# Substitutions in a minibinder against a lipocalin-like protein

The target is a lipocalin-like domain-containing protein from Bacteroidota.

Target sequence: MTLKNKLIPISLILAIMIFVSCQRNNLNNNPSQAKNTKINKREFSIDTFSTFPPEINGCSCYFSNDSIEFKKGGYIYIEDFEGTSFLKINGTLTKFILTDAKEIDSLTTLSKYKSKSLNMTLEIKDGKQSGDETSLKTGKITITDKKGKIITKTFYGECGC

Starting binder sequence: MSIKRFKIMYKNAKSKNPAVREFAKFYFRRYFRKVKDGKIKKSTIKKATKFLKKQKDPEALKKFKEQVKKELK

Predicted structure:
């Protein structure tokens, strides 16, 4: 493939796409939500906690915001493999019950949970074995309230016995 | 592969919650794939068989033995 003639059209198309991307980045400053409201208008927060819920006393998954918090024992999500999980929402430890589960691929599951007022989607990607009975997990937690507000967090953690 | 997790997923397969039963299905699919790939020690498979014999669940024991046999072919 002699690319010299093709390079000129491809170069032009690439320049246009870069220009549009720059304009989109500039437009990011003017969404109605980006009016520099420092209040952080999330209606709820996902908090870190260090104490396992008493209900969870065996094999579990325990996820953190990142590997640094994980090493410190600060978690945002703990579950029991049996369809019960806990997050701390606005300072209150909140119980979620599994309502749906799918295998997206051989390494990735998508599951849905509900609390009294919140819906949660959990995407977990299997990682390396980290110990004799433990394995690393990464993925995303998405929580939606009844008003349609959405919070998404990536996580780093471990499941094991 | 832990026998503790195997026991939990056996219980999950009988859960009243259909989504918890799906967790068990995902686990056992991976379990038998690992059996096929030689990633589960035969001693671990024997522990699982002994556990299933104790559960008074001949259908589960039969299915487990048949599937292990199939994957080791």
């Amino acid at each position: 493939m002699t690319l010299k003639n093709k390079l000129i059209p491809i170069s032009l198309i690439l320049a246009i796409m870069i220009f549009v991307s720059c304009q989109r980045n500039n437009l990011n400053n003017n969404p109605s939500q980006a009016k520099n409201t420092k209040i952080n208008k999330r209606e709820f927060s996902i908090d870190t906690f260090s104490t396992f819920p008493p209900e969870i006393n065996g094999c579990s998954c325990y996820f953190s915001n990142d590997s640094i918090e994980f090493k410190k024992g600060g978690y945002i999500y703990i579950e029991d493999f049996e369809g019960t999980s806990f997050l701390k929402i606005n300072g209150t430890l909140t119980k979620f019950i599994l309502t749906d589960a799918k295998e997206i691929d051989s390494l990735t599951t998508l599951s849905k949970y509900k609390s009294k007022s919140l819906n949660m989607t959990l995407e977990i990607k299997d990682g390396k074995q980290s110990g004799d009975e433990t394995s690393l997990k990464t993925g995303k937690i998405t929580i939606t309230d009844k008003k349609g507000k959405i919070i998404t967090k990536t996580f780093y953690g471990e499941c094991g016995c | 592969m832990s026998i503790k997790r195997f026991k939990i997923m056996y219980k999950n397969a009988k859960s009243k919650n259909p989504a918890v039963r799906e967790f068990a299905k995902f686990y056992f699919r991976r379990y038998f794939r690992k059996v096929k790939d030689g990633k589960i020690k035969k001693s671990t498979i024997k522990k699982a068989t002994k556990f299933l014999k104790k559960q008074k669940d001949p259908e589960a024991l039969k299915k487990f033995k048949e599937q292990v046999k199939k994957e080791l072919k």

Every structure and every effect on binding described here came from computational prediction, and none was measured.

## Trial 1: S2G+F23K

The binder's S2, in the loop before helix 1, rested against target E133, while F23 in helix 2 lay on target L98, A101 and S111. Substituting both was predicted to stabilize the complex, and S2G+F23K became the template.

The binder shifted, with G2 only grazing E133 and its neighbor K4 settling against that residue. K23 kept the L98 and A101 contacts and added a salt bridge to target E79. Lysine may suit this spot because its hydrocarbon stem can cover nonpolar surface while its tip reaches an acid, though the two substitutions were not tested separately.

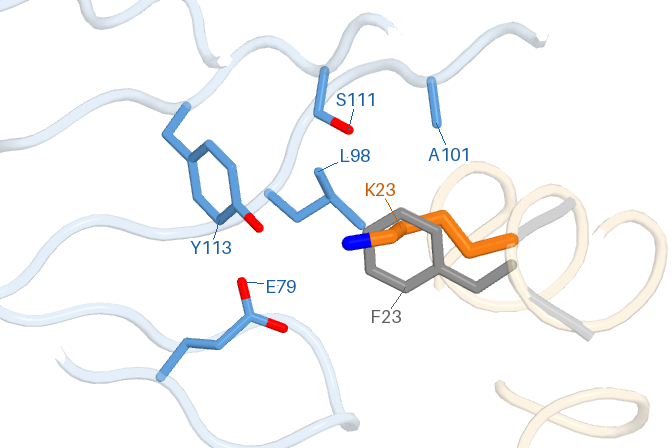
F23K beside target E79, L98, A101, S111 and Y113, with the old side chain in gray, the new one in orange and target residues in blue. Throughout, dashed lines are the polar contacts of just the one model drawn; the discussion ignores those that don't recur across predictions.

## Trial 2: V20N+L61P

V20, in the binder's helix 2, brushed target E82, G83 and L98, and L61 in helix 4 had no lasting target contact. The variant underperformed the template in silico.

N20 lay against E82 and hydrogen-bonded to its backbone, so lost contacts there were not the obvious problem. Proline lacks the backbone hydrogen a helix needs, and P61 may have disturbed helix 4, but either substitution could have been responsible.

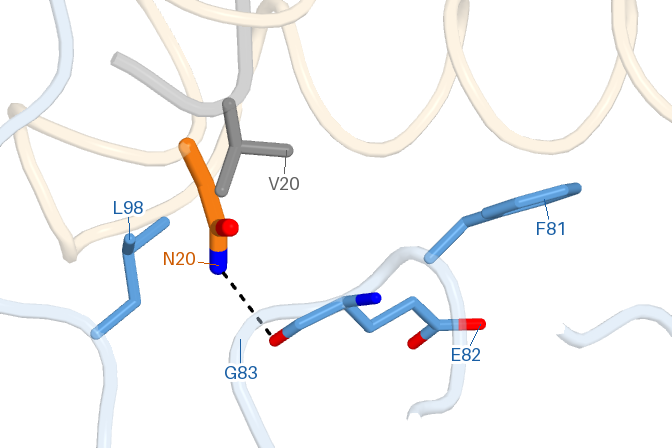
V20N near target F81, E82, G83 and L98.

## Trial 3: K25P+E59Q

Neither K25 in the binder's helix 2 nor E59 in helix 4 touched the target consistently. Replacing them left predicted binding about the same, and the template was retained.

The new residues also stayed out of contact. Binder K23 lost its hold on target E79 and L98, while R30 gained a hydrogen bond to target T109. Such changes may have offset one another, or the E79 salt bridge may have been dispensable.

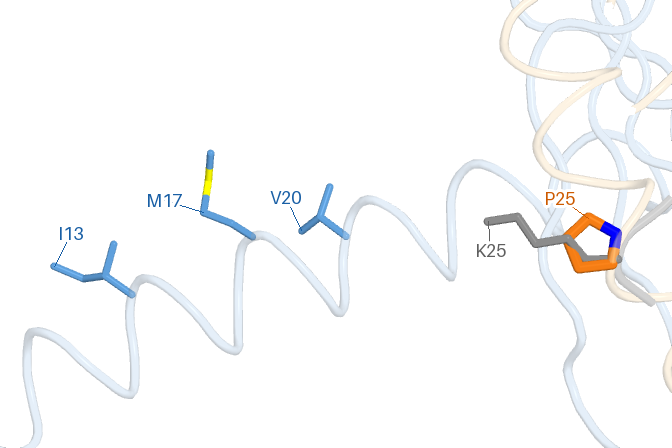
K25P with target I13, M17 and V20.

## Trial 4: K11R+K63R

The binder's K11, in helix 1, formed a salt bridge with target E82, whereas K63 in helix 4 had no steady partner on the target. By the score, the double arginine variant was level with the template.

R11 made the same salt bridge and R63 remained unengaged. E82 appeared to accept either positively charged side chain.

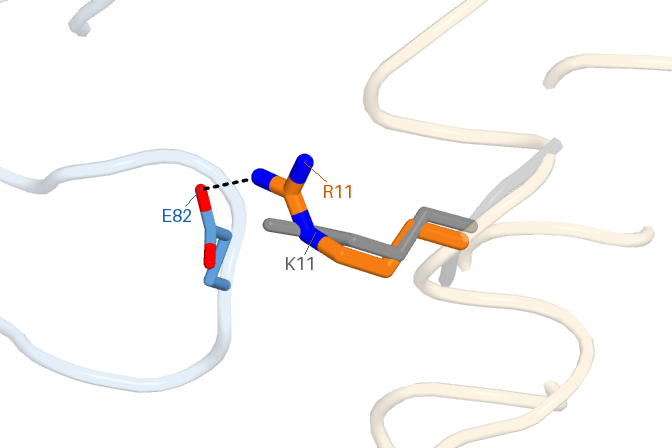
K11R and target E82.

## Trial 5: F26Y+D57G

F26, in the binder's helix 2, covered target A101, K102, E103 and T109. D57 sat in a binder loop without regular target contact. Together, the substitutions were predicted to diminish binding.

Y26 gained a hydrogen bond to the A101 backbone and lost contact with T109 as the binder moved. The added hydroxyl may have fit poorly, or glycine may have loosened the loop. As with N20, an extra hydrogen bond did not guarantee a better prediction.

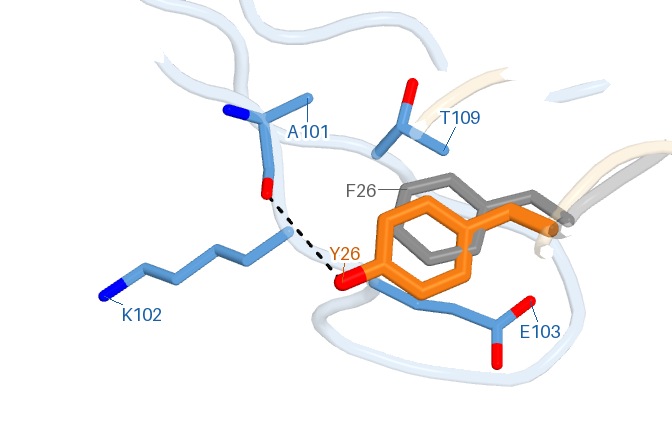
F26Y against target A101, K102, E103 and T109.

## Trial 6: K14L+L61R

These substitutions replaced binder K14 in helix 1 and L61 in helix 4, neither of which held on to the target. The result was inferior to the template by the score.

L14 and R61 made no stable target contacts either, so the contacts did not explain the decline. Both variants that removed L61 had fared worse, hinting that this leucine supported the binder's own fold, although each carried a second substitution.

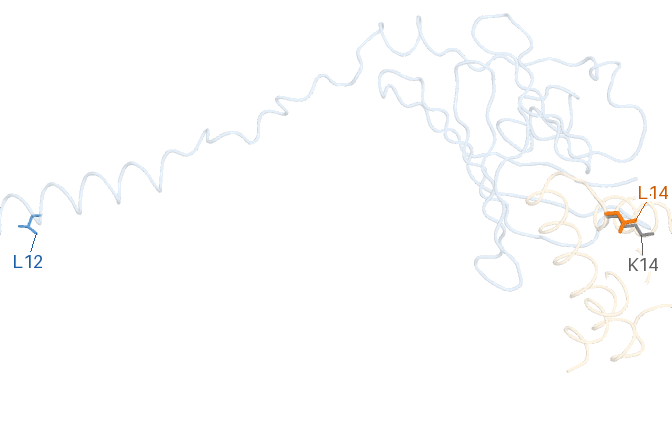
K14L with target L12.

## Trial 7: R5A+Q67M

In helix 1, binder R5 leaned on target F81, and in helix 4, Q67 had a faint contact with the target's I8. The pair made little difference to predicted binding.

A5 only skimmed target F81, E133 and C161, and M67 had no steady contact. Binder R33 came to rest on target S106. The arginine at position 5 seemed to have contributed little that could not be made up elsewhere.

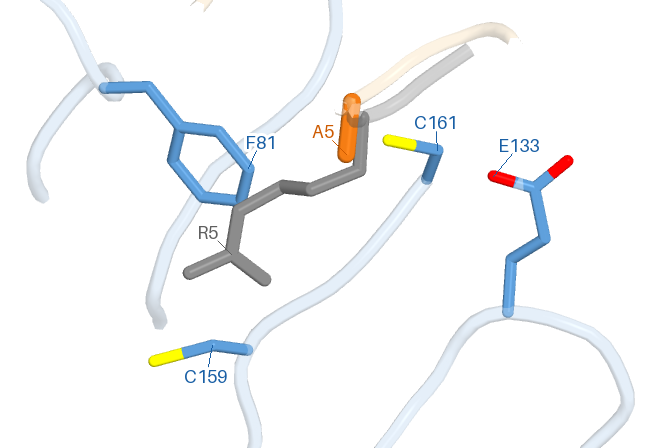
R5A near target F81, E133, C159 and C161.

## Trial 8: A60L+K70E

Binder A60 and K70 both belonged to helix 4 and lacked persistent contact with the target. In silico, the variant performed on a par with the template.

The binder's placement changed, but neither L60 nor E70 joined the interface. That probably explains why a bulkier side chain and a reversed charge were tolerated.

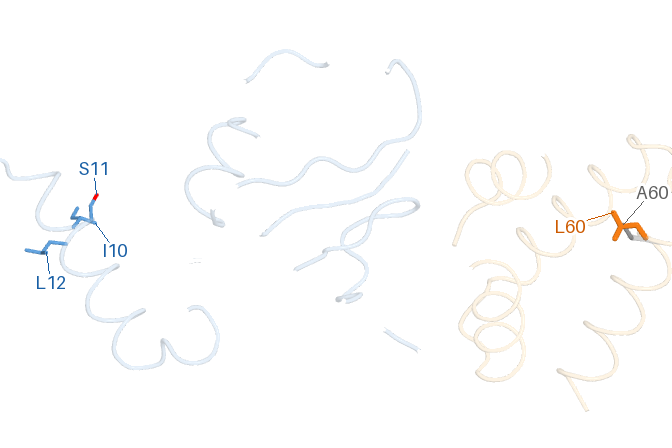
A60L with target I10, S11 and L12.

## Trial 9: R5W+M9I

The binder's R5 and M9, one turn apart in helix 1, both pressed on target F81. This pair was predicted to boost binding, and it was carried forward with S2G+F23K as the new template.

W5 spread across target F81, E133, C159, G160 and C161 and hydrogen-bonded with E133, while I9 kept only a light touch on F81. In the shifted complex, the backbone of binder G2 also bonded to E133, and binder I8 and K11 settled against target E82. The broad tryptophan ring plausibly filled this patch better than arginine, but the gain could also have come from I9 or from the repositioning of the helix.

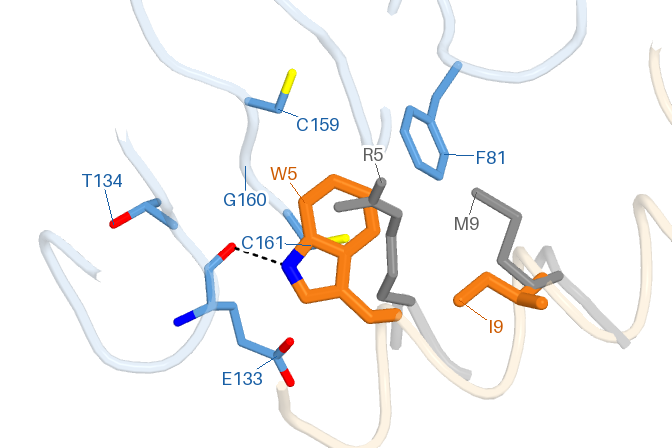
R5W+M9I beside target F81, E133, T134, C159, G160 and C161.

## Trial 10: A19L+Y27I

Both positions lay in the binder's helix 2, with A19 nestled against target L98, T99 and D100, and Y27 against target F81. The substitutions were predicted to destabilize the complex severely.

L19 touched the same residues as the alanine had, but I27 no longer held F81. Helix 1 suffered too, as binder I8 lost target F81 and E82. A bulky leucine may have wedged the binder away from the target's strand, or the missing aromatic ring may have undermined the packing around F81. The trial could not separate these explanations.

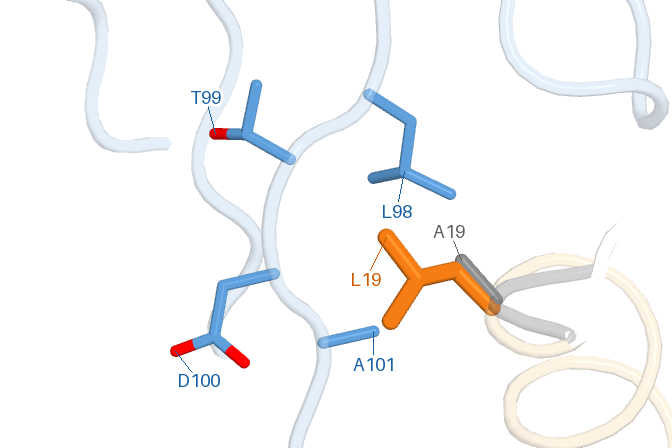
A19L against target L98, T99, D100 and A101, with the old binder overlaid on the new pose.

## Trial 11: K4W+W5N

At the start of helix 1, binder K4 touched target E133 and C161, and W5 covered target F81, E133 and C159 through C161. Both hydrogen-bonded to E133 through their backbones. The variant was roughly tied with the template by the score and was not adopted.

W4 preserved the contacts of K4. N5 gave up most of the tryptophan's footprint but added a hydrogen bond to E133, and binder G2 gained a backbone bond to target D132. Tryptophan at position 5 was therefore not indispensable, perhaps because these polar contacts or W4 compensated.

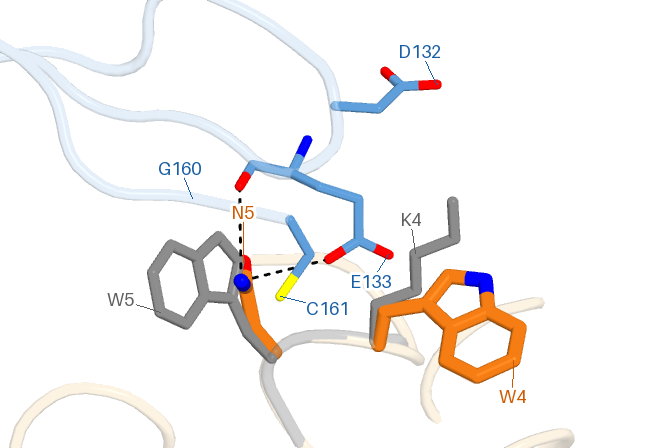
K4W+W5N near target D132, E133, G160 and C161, with the old binder overlaid on the new pose.

## Trial 12: I3N+K23D

The backbone of binder I3, in helix 1, hydrogen-bonded to target E133, and K23 in this template lay along target L98 and A101. Changing both was predicted to weaken binding.

N3 retained only a marginal contact with E133. D23 touched A101 but not L98, and binder R30 lost its salt bridge to target E103. Aspartate is shorter than lysine or phenylalanine and brought negative charge near target E79, making it a likely poor fit, though the lost bond at position 3 may also have mattered.

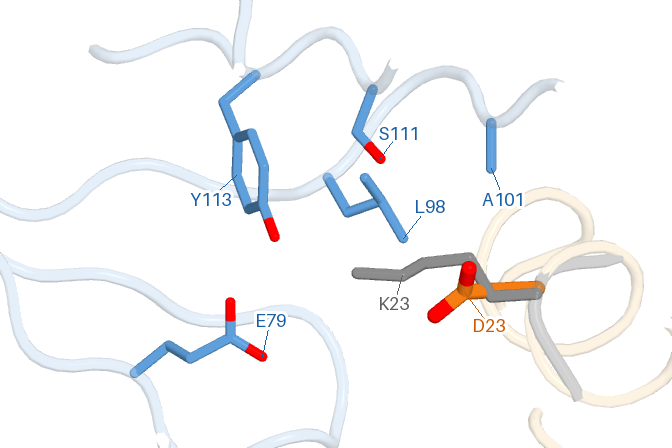
K23D beside target E79, L98, A101, S111 and Y113.

## Trial 13: N12A+F26I

Binder N12, in helix 1, hydrogen-bonded to the backbone of target F81 and rested on E82. F26 covered target A101 through E103, along with T109. The predicted stability of the complex hardly changed.

A12 lost the hydrogen bond and just grazed F81. I26 held A101 through E103 but missed T109, while binder K23 and R30 gained hydrogen bonds to target Y113 and T109, respectively. Position 26 apparently did not require a ring. Since I26 and Y26 both lost T109, that loss alone was unlikely to explain the tyrosine variant's result.

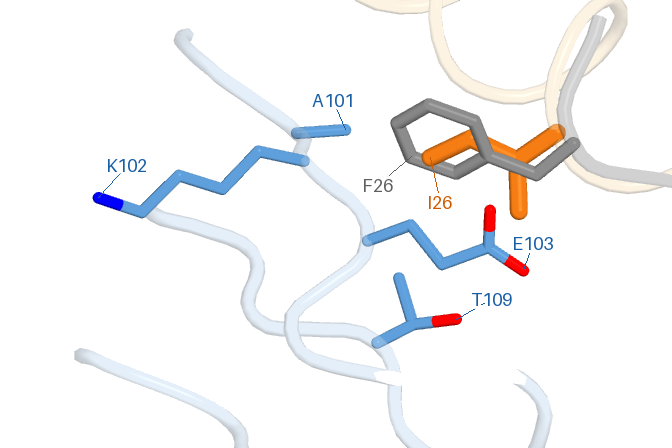
F26I against target A101, K102, E103 and T109.

## Trial 14: N12A+R30M

Binder N12 contacted target F81 and E82. R30, in helix 2, formed salt bridges with target E103 and D126, bonded to the S106 backbone and touched L107, all close to the target's positively charged K137. This combination underperformed in silico.

A12 again made little contact, and M30 merely rested on D126, with both salt bridges gone. Because N12A had been tolerated alongside F26I, the loss of charge at position 30 was the likelier cause, even though binder K34 picked up a salt bridge to D126.

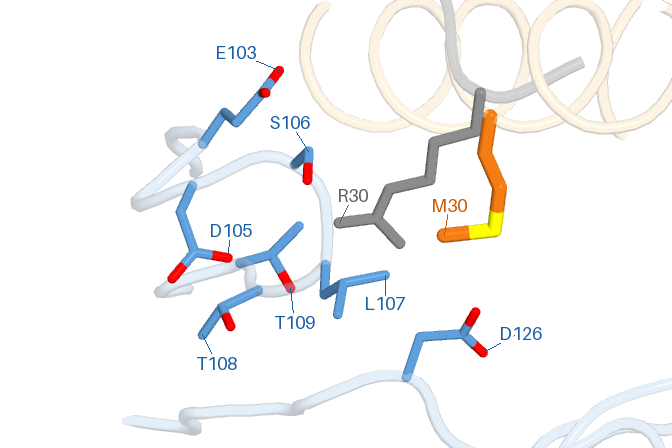
R30M near target E103, D105, S106, L107, T109 and D126.

## Trial 15: I8G+N12A

In helix 1, binder I8 lay against target C59, F81 and E82, one turn from N12 and its contacts with F81 and E82. Trimming both side chains had no clear effect on predicted binding.

G8 and A12 kept only slight contacts, and binder Y27 lost F81, but binder I9 moved onto it. The helix may have compensated by resettling. Losing the Y27 contact here without a penalty also suggested that this contact alone did not explain the steep drop with A19L+Y27I.

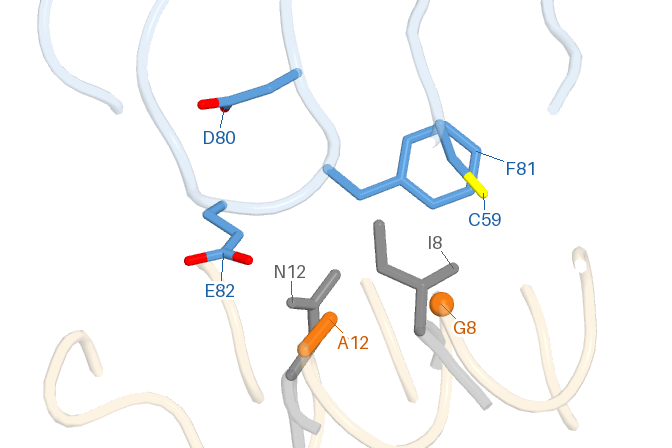
I8G+N12A beside target C59, D80, F81 and E82.

## Trial 16: W5V+V20R

Binder W5 spanned target F81, E133 and C159 through C161, while V20 sat against target E82. By the score, the variant was inferior to the template.

V5 kept only E133. R20 formed a salt bridge and a hydrogen bond with E82 and touched target G83, but binder N12 lost E82. Valine offered neither the surface of tryptophan nor the side-chain hydrogen bonding of asparagine, which may have been costly. Alternatively, position 20 may prefer a small nonpolar residue, since both variants with a polar one had fared worse.

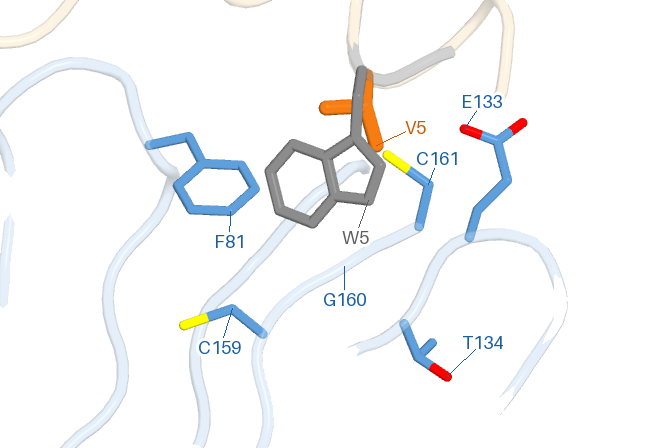
W5V near target F81, E133, T134, C159, G160 and C161.

## Trial 17: E22D+R30K

Binder E22, in helix 2, lightly touched target A101, and R30 bridged target E103 and D126 while contacting S106 and L107. The variant matched the template in silico, which stayed in place.

D22 remained at the fringe of A101. K30 lost the E103, S106 and L107 contacts but kept the D126 salt bridge. Set beside the methionine variant, this suggested that a positive charge facing D126 mattered more than arginine's full network.

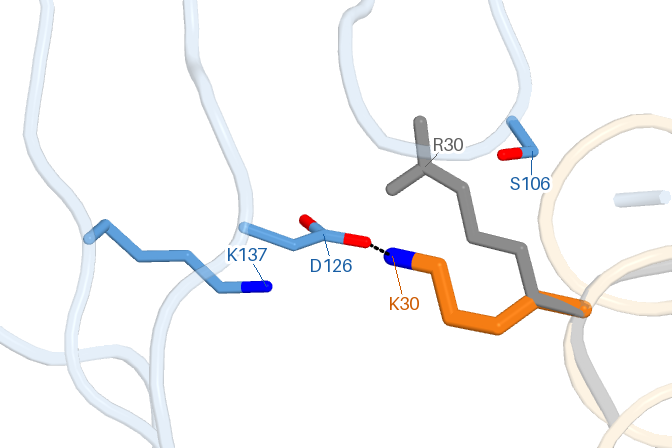
R30K with target S106, D126 and K137, with the old binder overlaid on the new pose.

## Trial 18: E22H+R30I

The same binder positions changed again: E22, at the edge of target A101, and R30, paired with target E103 and D126. These substitutions were predicted to destabilize the complex.

H22 made firmer contact with A101, but I30 formed no salt bridges and only brushed target S106. H22 could not be ruled out as the cause, yet the result fit the pattern at position 30, where variants with arginine or lysine outperformed those with a nonpolar residue.

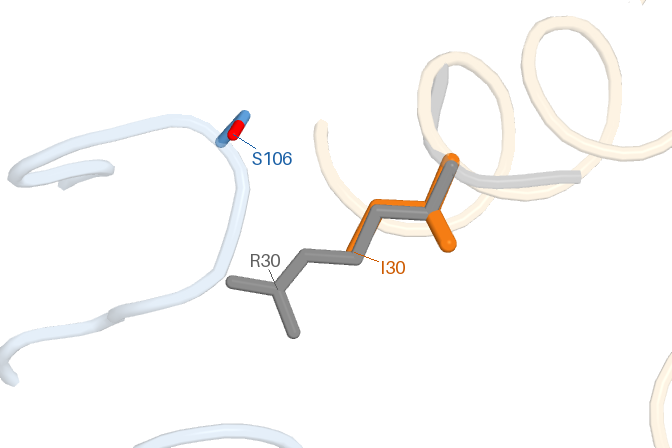
R30I and target S106, with the old binder overlaid on the new pose.

## The resulting design

The best design overall was the template from trial 9, carrying S2G+R5W+M9I+F23K. It was far superior to the starting binder by the score, and its interface was predicted with confidence.

Final binder sequence: MGIKWFKIIYKNAKSKNPAVREKAKFYFRRYFRKVKDGKIKKSTIKKATKFLKKQKDPEALKKFKEQVKKELK

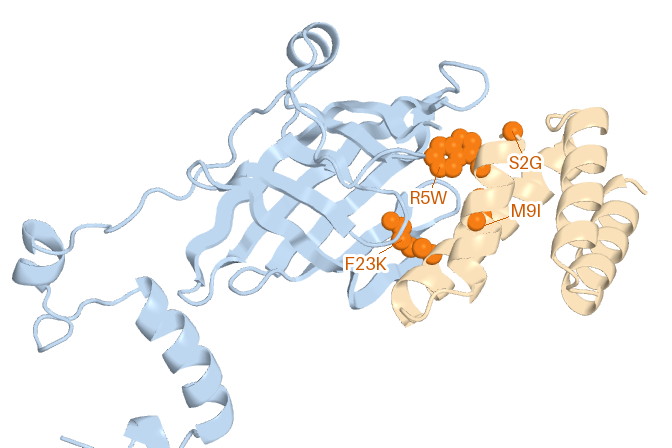
The whole final complex, with the target in pale blue, the binder in pale orange and the side chains that differ from the start as orange spheres.

## What this target wants from a binder

The predictions favored an interface carried by helices 1 and 2, although paired substitutions made each positional preference an inference. Along helix 1, the backbone of binder residues 2 through 5 bonded to target E133. Tryptophan at position 5 covered the patch around target F81 and C159 through C161, with asparagine workable alongside W4. Lysine or arginine at position 11 paired with target E82, while I8 and N12 could be trimmed.

Along helix 2, the predictions favored small nonpolar residues at 19 and 20, and a lysine at 23 long enough to cover target L98 and A101. Phenylalanine or isoleucine suited position 26, against target A101 through E103, and Y27 on target F81 was safest left alone. The best-supported preference was for a positive charge at position 30, facing target D126.

The changes to avoid, by these predictions, were a nonpolar residue at 30, an acid at 23 and above all A19L+Y27I. Replacing V20 with a polar residue, introducing tyrosine at 26 or removing L61 also accompanied weaker predicted binding.